The target is a bacterial EfeO-type cupredoxin-like domain-containing protein.

Target sequence: MFNAIFVGMILSVAHAAPGPTTTETRHRVDLFATERGFEPDRIDVRRGEPIRLVVTRTTDKTCATAIVIKDLGIKRALPLNRPVVIDFTPTKTGELTYSCGMKMIGGVLLVQ

Starting nanobody, numbered sequentially along the chain: QVQLQESGGGLVQAGGSLRLSCTTSGFTFSKYAGSWFRQAPGEEREFVGAISADDDETYYADSVKGRFTISRDNAKNTFYLQMNSLKTEDTAVYYCAALRFSDDGGKIYDYWGQGTQVTVSS

The two are predicted to dock like this:
């Protein structure tokens, strides 16, 4: 009669638990560095709103190997096809610009 | 009137070198990044490299890094693309551009040349 060789492999497969969910709901904004520049090039948010900006460079044919948000003192490298998370809460109304490090391309984050 | 004019394109054998020039007029070039793009038949225009407005930094697409060099001469309102170790895959129309992203209002100002053909033969 056949051995029970088929049966023993299933019990050790645990799904990896999802990573911890933050207890705070953040307004997620997806931002892409593409061959055409940053997409979108305009983001509307509200003062005091917790923001999760998720930035992904999707091409190696852009100057945007980093994102700079000068008024927030933020500079983050953007590795190819790897999302970069920037969490912030805007405290002043007005325009915040985001750009590549060479100031060739960018967009506006409008805080209302 | 604003003009950007490429020169130095032509036919070159693989492994050879070519130097492109972009001569600018009608605007304050020193405030702009100087950039090179290329477009092969049937493909989208792609970024090749750039030199910053403050002359200290250059950036290159991975496909040309180590082979291509960008420089600028603000006194001549000109910037250059030195292309070494050319491959048949480098065959394209090459465009120069002057680009500036303004902090004031977040606008992109851009001026473009008309393109120059580079053909790399095996």
């Amino acid at each position: 009669m056949f051995n029970a060789i088929f049966v023993g492999m299933i019990l050790s497969v645990a799904h990896a638990a999802p990573g911890p969910t933050t207890t705070e709901t953040r307004h997620r904004v997806d931002l892409f560095a593409t061959e055409r520049g940053f997409e979108p090039d305009r983001i509307d948010v509200r003062r005091g709103e917790p923001i999760r900006l998720v930035v992904t460079r999707t091409t190696d044919k852009t100057c945007a190997t980093a994102i700079v948000i000068k008024d927030l003192g933020i500079k983050r490298a953007l590795p190819l096809n790897r999302p970069v998370v920037i969490d912030f809460t805007p405290t002043k109304t007005g325009e915040l610009t985001y750009s590549c490090g060479m100031k060739m391309i960018g967009g506006v984050l409008l805080v209302q | 009137q604003v003009q950007l004019q490429e020169s130095g394109g032509g036919l070159v054998q693989a492994g050879g070198s070519l130097r492109l020039s972009c001569t600018t007029s009608g605007f304050t070039f020193s405030k702009y990044a100087g950039s090179w793009f290329r477009q092969a038949p049937g493909e989208e225009r792609e970024f090749v490299g750039a030199i910053s407005a403050d002359d200290d930094e250059t950036y290159y697409a991975d496909s040309v890094k180590g082979r291509f060099t960008i420089s600028r001469d603000n006194a001549k309102n000109t910037f250059y693309l030195q292309m070494n170790s050319l491959k048949t895959e480098d065959t394209a129309v090459y465009y120069c551009a002057a680009l500036r992203f303004s902090d004031d209002g977040g606008k992109i100002y851009d001026y473009w040349g008309q393109g120059t053909q580079v053909t790399v033969s095996s």

All structures and binding outcomes here are computed predictions, untested by experiment.

The first variant, L99W/F101D, is set against the starting nanobody as the working design, and predicted binding favors the working design. In the binder's CDR3, Leu99 rests on target Met104, while Phe101 lies across target Thr97, Ser99 and Lys103 through Gly107, with a backbone hydrogen bond to Lys103. The variant has no reliable docked position. Aspartate probably suits this largely uncharged patch poorly, though the bulky tryptophan may also contribute.

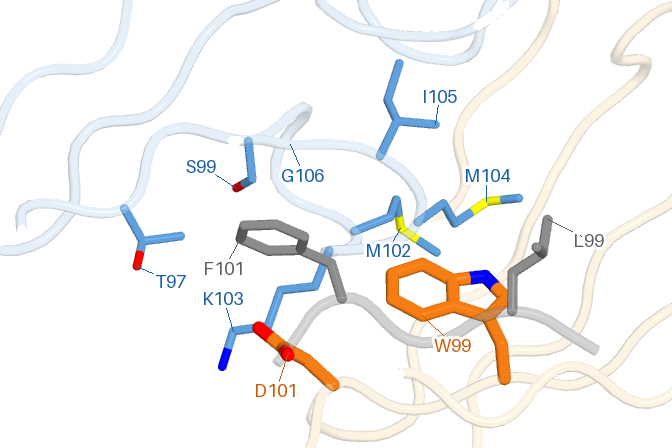
F101D and L99W, with old side chains in gray, new ones in orange, and target residues including Ser99, Lys103 and Met104 in blue. Only one of the repeated predictions is pictured each time, with dashes for its possible hydrogen bonds; the text follows the consensus of the predictions, so the two can differ.

Y59W/D103T/G105Y, when placed in the working design, shifts predicted binding unfavorably. Binder Tyr59 in CDR2 sits against target Thr65 and Met102, binder Asp103 forms salt bridges with target Lys70 and Lys103, and binder Gly105 grazes target Glu95 and Val108. The mutations add bulk and remove the charge pairing together, and the modelled complex is too uncertain to separate those effects.

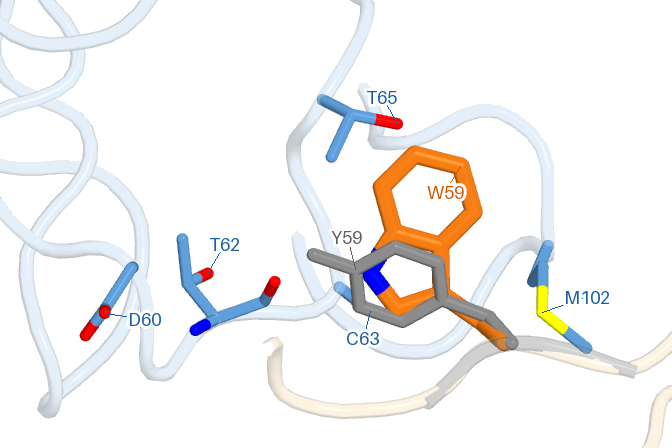
Y59W laid onto the earlier pose, near target Thr62, Thr65 and Met102.

If the binder undergoes Y59K/F101P, its complex with the target is expected to form less readily. Both positions give up aromatic rings that lie against the target, and no convincing arrangement emerges. Proline also restricts the backbone and lacks an amide hydrogen, so it may disturb the main-chain pairing with target Lys103.

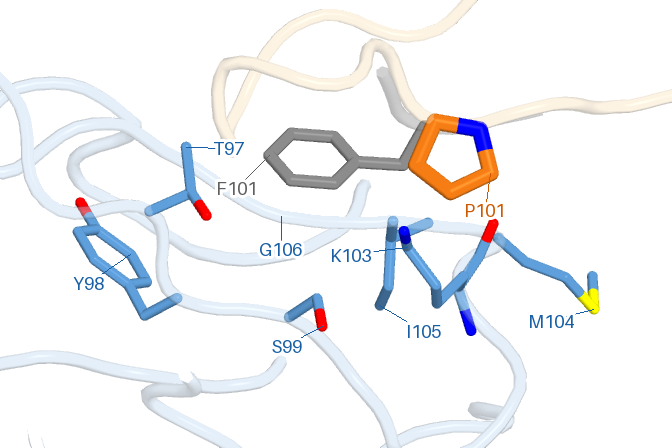
F101P overlaid on the earlier pose, with target Thr97, Ser99, Lys103 and Met104.

Modelling S52T/F101I/I108L suggests poorer binding, with the binder's placement left in doubt. Binder Ser52 only brushes target Met102, and binder Ile108 skims target Met104 through Gly106. Those mutations are conservative, which makes F101I the likeliest cause, although it is not isolated. Isoleucine stays hydrophobic but cannot offer the broad, flat face of a ring.

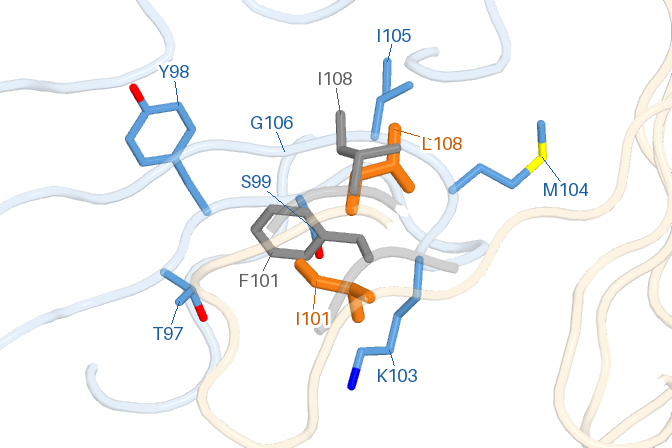
F101I and I108L on the earlier pose, beside target Thr97 through Ser99 and Lys103 through Gly106.

Between F101W/D103Q/G106D and the working design, the predicted advantage goes to the working design. The variant enlarges the binder's ring at 101, neutralizes its Asp103, and adds an acid where its Gly106 lightly meets target Thr97 and Val108. No dependable complex results. Keeping an aromatic residue at 101 is not enough in this combination, but tryptophan itself cannot be singled out.

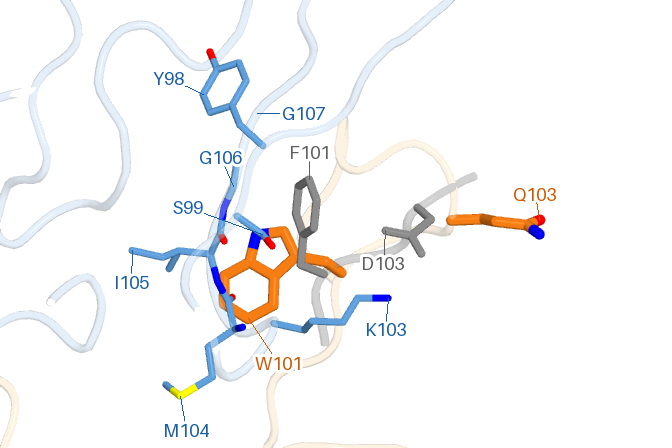
F101W and D103Q superimposed on the earlier pose, with target Ser99 and Lys103 through Gly107.

Introducing S35W/T58I/D103L moves computed binding in the unfavorable direction, and the new contacts cannot be trusted. Binder Ser35 in CDR1 lies at the edge of target Met104, and binder Thr58 has no consistent partner. Tryptophan may crowd a site occupied by a small residue, while leucine at 103 offers nothing polar to target Lys70 and Lys103.

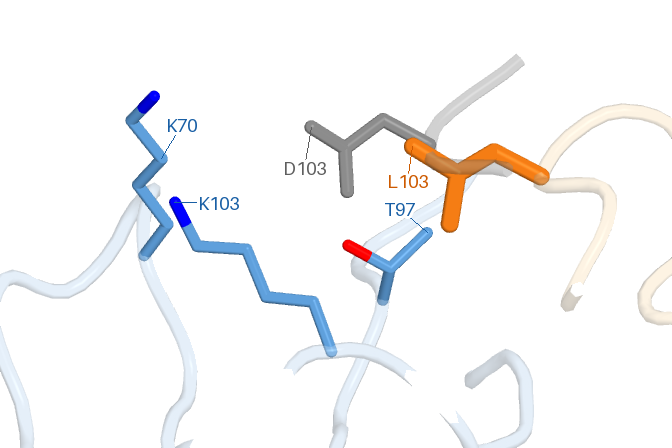
D103L with target Lys70, Thr97 and Lys103.

With D103E alone, the complex is predicted to form about as readily, so the working design is unchanged. The binder's aspartate pairs with target Lys70 and Lys103, whereas the longer glutamate keeps a salt bridge only to Lys70. The bridge to target Lys103 therefore appears dispensable.

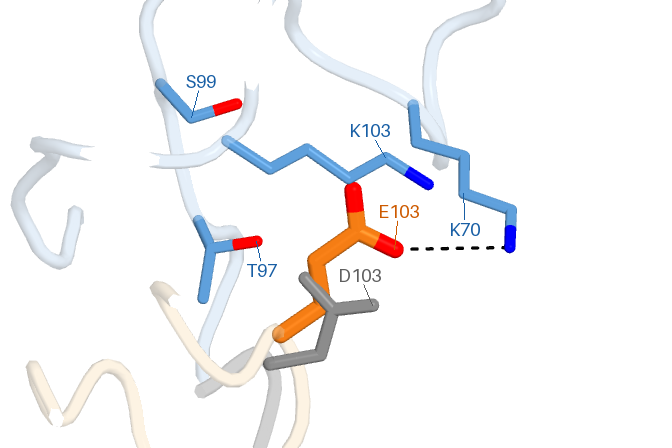
D103E among target Lys70, Thr97, Ser99 and Lys103.

The prediction for S35Y/D103N/G106E points to weaker binding. A large ring again replaces binder Ser35 near target Met104, position 103 loses its charge, and an acid replaces the binder glycine near target Thr97 and Val108. The model settles on no clear binding mode, so crowding, lost charge pairing and altered loop shape all remain possible causes.

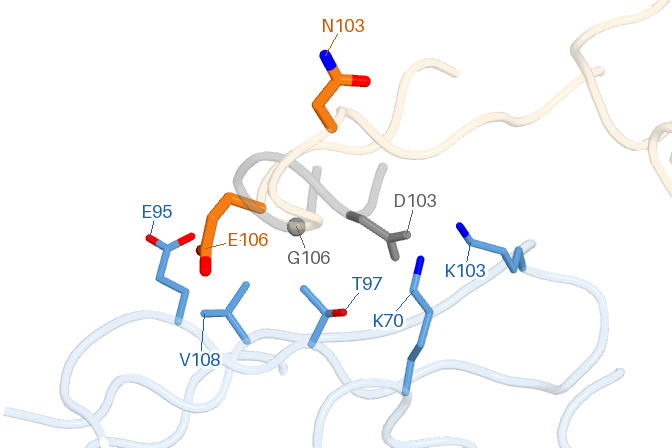
D103N and G106E laid onto the earlier pose, near target Lys70, Glu95, Thr97 and Val108.

I51V/G106V compared with the working design leaves the working design ahead in predicted binding. Binder Ile51 makes only glancing contact with target Met102, as binder Gly106 does with target Thr97 and Val108, yet the variant cannot be placed with confidence. Such light contacts do not explain the loss. Every replacement of binder Gly106 occurs in a losing variant, hinting that CDR3 needs glycine's flexibility or small size there.

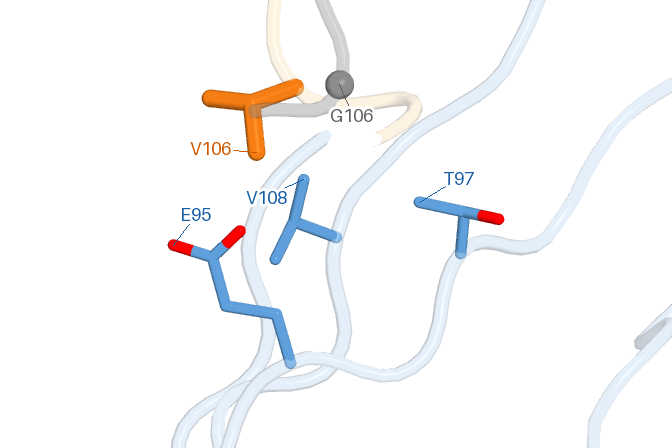
G106V overlaid on the earlier pose, beside target Glu95, Thr97 and Val108.

L99K/D103E/G105T, placed in the working design, gives a large favorable shift in predicted binding, and this variant becomes the working design. Binder Lys99 lies against target Met104 as leucine did, presumably through its hydrocarbon stem. Binder Glu103 now rests along target Lys70 and Lys103 without salt bridges and makes a backbone hydrogen bond to target Thr97, while binder Thr105 just reaches target Glu95. Farther away, binder Tyr59 and Asp62 both gain hydrogen bonds with target Asp60, suggesting that the whole nanobody seats differently. Since D103E alone ties, the gain seems to need at least one of the other mutations, possibly acting with it.

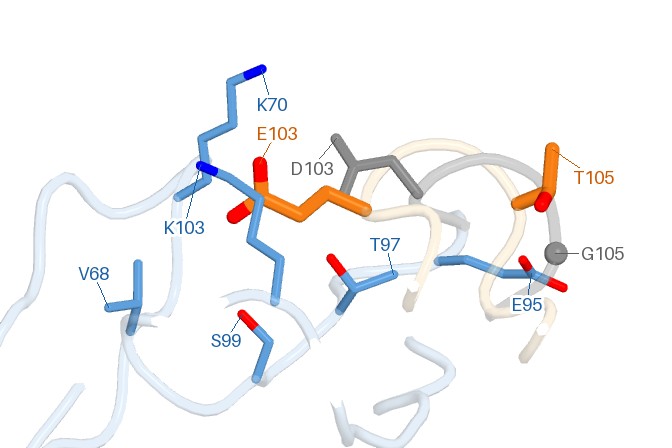
D103E and G105T with target Lys70, Glu95, Thr97 and Lys103.

If the binder takes on E57R/F101L/T105V, the complex is expected to form far less readily, and its geometry becomes uncertain. Binder Glu57 and Thr105 are peripheral, near target Met102 and Glu95 respectively, whereas binder Phe101 is central. Leucine, like isoleucine, may be a poor substitute for the ring, although the charge reversal at 57 could matter too.

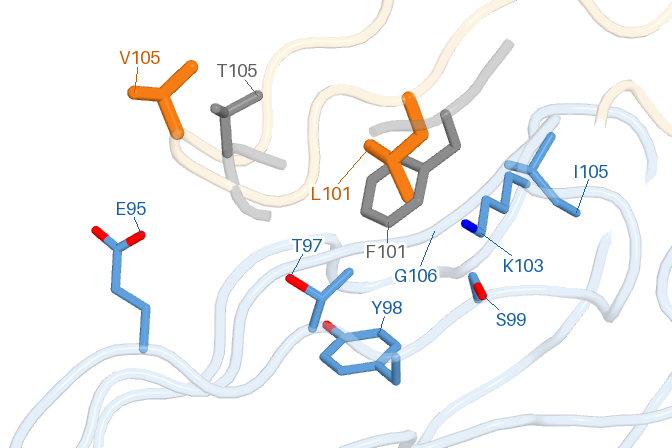
F101L and T105V near target Glu95, Thr97, Ser99 and Lys103.

Evaluating D55G gives a prediction of better binding, and the mutation is carried forward. Neither aspartate nor glycine at this CDR2 position holds a lasting contact with the target, so the contacts do not explain the gain. Glycine may ease a turn in the loop, or the removal of a negative charge may help.

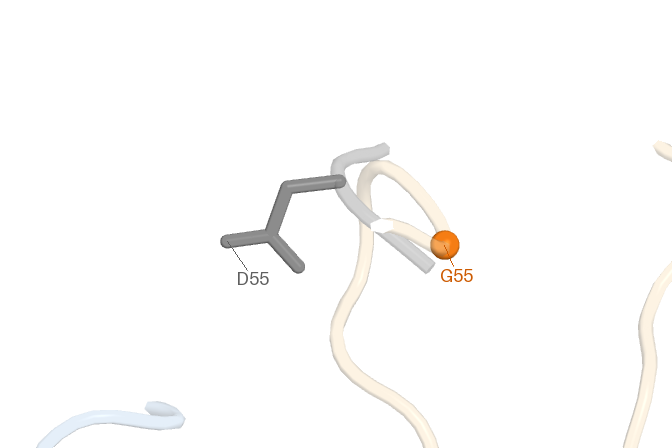
D55G with the old binder laid onto the new pose, and no target residue close enough to draw.

K99M/S102D versus the working design is a tie in predicted binding, and neither mutation is kept. Binder Met99 leans on target Met104 just as lysine does, and position 102 loses a faint contact with target Thr97. Leucine, lysine and methionine all make the same contact from position 99, which suggests that an aliphatic chain matters more there than a positive charge.

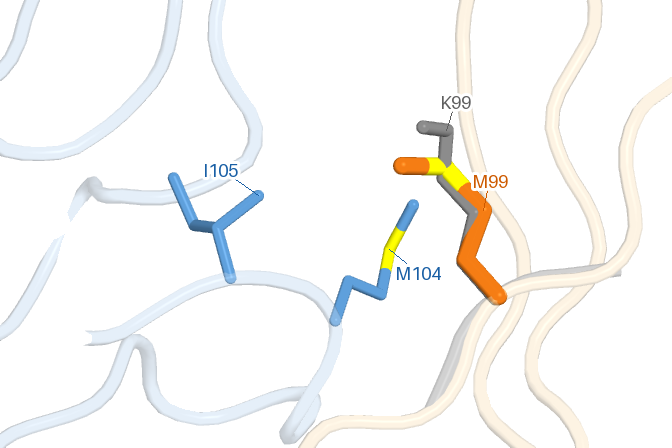
K99M beside target Met104 and Ile105.

Adding I108K/D110E shifts modelled binding favorably, and both mutations join the working design. Binder Ile108 only skims target Met104 and Gly106, but lysine there forms a salt bridge with target Asp41. Binder position 110 has no stable target contact with either acid. The new charge pair is the likelier source of the gain, though the mutations are not tested separately.

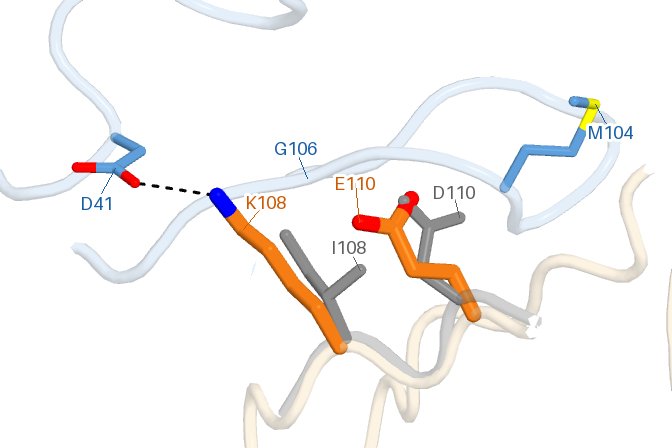
I108K and D110E with target Asp41, Met104 and Gly106.

After F101E/E103V, the complex is predicted to form much less readily. The binder swaps the ring spanning target Thr97, Ser99 and their neighbors for a carboxylate, and the long polar chain beside target Lys70 and Lys103 for a short hydrophobic one. No credible docking remains. Both mutations plausibly mismatch their surroundings, and the result echoes the earlier variant with aspartate at 101.

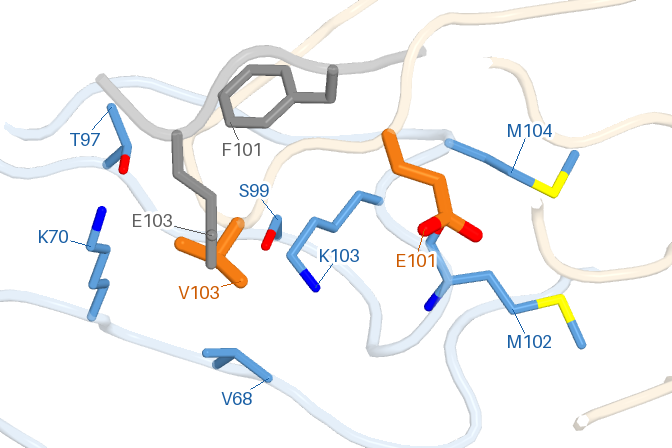
F101E and E103V on the earlier pose, with target Lys70, Thr97, Ser99 and Lys103.

Modelling A50H suggests far poorer binding. Binder Ala50 in CDR2 sits against target Met104, and histidine keeps that contact while reaching target Cys63 and Met102. Binder Phe101 also picks up target Met104, and binder Glu103 gains a hydrogen bond to target Ser99. On the framework side, however, binder Glu46 leaves target Lys61, binder Phe47 leaves target Thr62, and binder Asp62 loses its backbone hydrogen bond to target Asp60. The larger side chain appears to lever the framework away from that target loop, at a cost the added contacts do not repay.

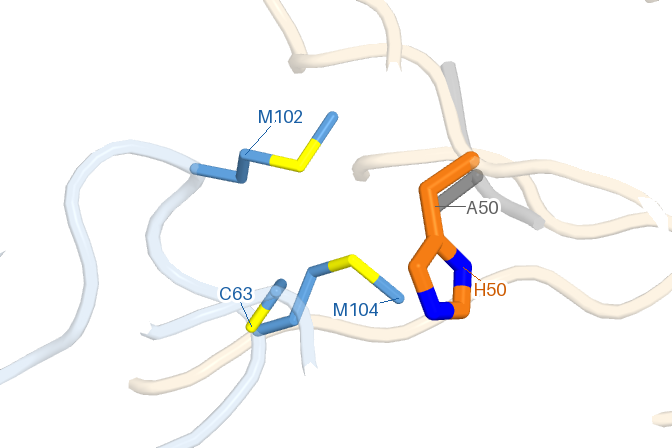
A50H against target Cys63, Met102 and Met104.

Setting A50L/R100I/E103F against the working design gives the working design a large predicted advantage. The binder again gains bulk at 50, loses an arginine that grazes target Lys103 and Met104, and presents a nonpolar ring to target Lys70 and Lys103. The variant's placement is unresolved, but the A50H result makes crowding at 50 a reasonable suspect.

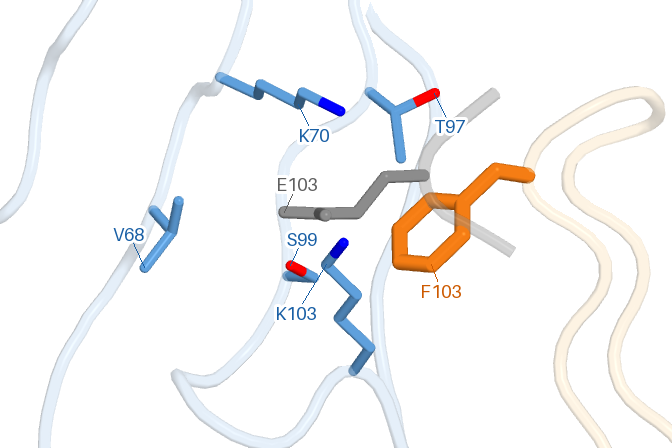
E103F near target Val68, Lys70, Thr97 and Lys103.

E103Q, when placed in the working design, leaves predicted binding about where it was, and glutamate is retained. Binder Gln103 preserves the contacts with target Lys70 and Lys103 and the backbone hydrogen bond to target Thr97, and adds a hydrogen bond to target Ser99. In this background, a long polar side chain seems sufficient without a negative charge.

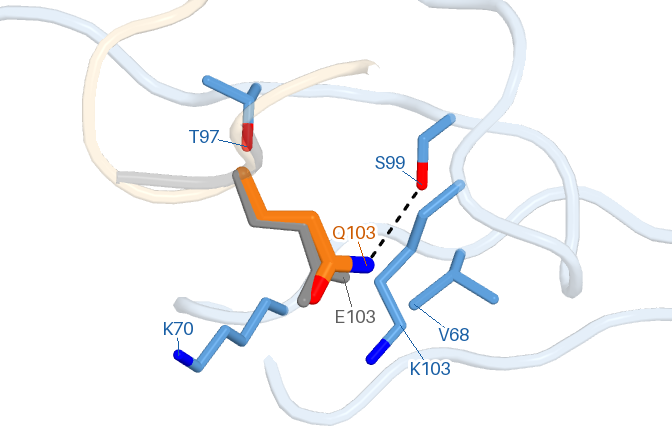
E103Q with target Lys70, Thr97, Ser99 and Lys103.

The best design overall carries D55G/L99K/D103E/G105T/I108K/D110E. It has a confidently modelled interface and is predicted to bind far better than the starting nanobody.

Final sequence: QVQLQESGGGLVQAGGSLRLSCTTSGFTFSKYAGSWFRQAPGEEREFVGAISADGDETYYADSVKGRFTISRDNAKNTFYLQMNSLKTEDTAVYYCAAKRFSEDTGKKYEYWGQGTQVTVSS

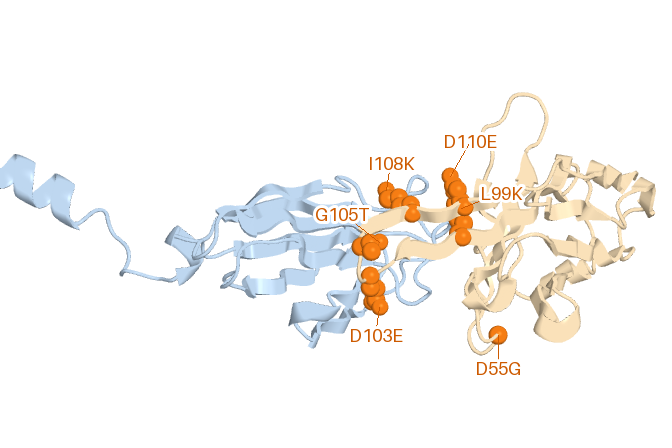
The whole final complex, with the target in pale blue, the binder in pale orange, and side chains that differ from the start as orange spheres.

The predictions favor a binder anchored by Phe101, with its ring across the target surface around Thr97, Ser99 and Ile105 through Gly107 and its backbone paired with target Lys103. Every variant that replaces it fares worse, although each carries other mutations too. Target Met104 is best met by small residues, binder Ala33 and Ala50, together with a flexible chain such as lysine or methionine at 99. Binder position 103 suits glutamate or glutamine beside the target lysines. In the final model, the salt bridges run from binder Asp104 to target Lys70 and from binder Lys108 to target Asp41.

The favored design also holds the target loop from Asp60 to Thr65 through binder Glu46, Phe47, Tyr59 and Asp62, and has glycine at binder position 55, away from the interface. The clearest thing to avoid is bulk at binder position 50, where histidine adds local contacts but loosens the modelled hold on that loop. On weaker evidence from combined mutations, the predictions also disfavor large aromatics at binder position 35, hydrophobic side chains at 103, and replacement of binder Gly106.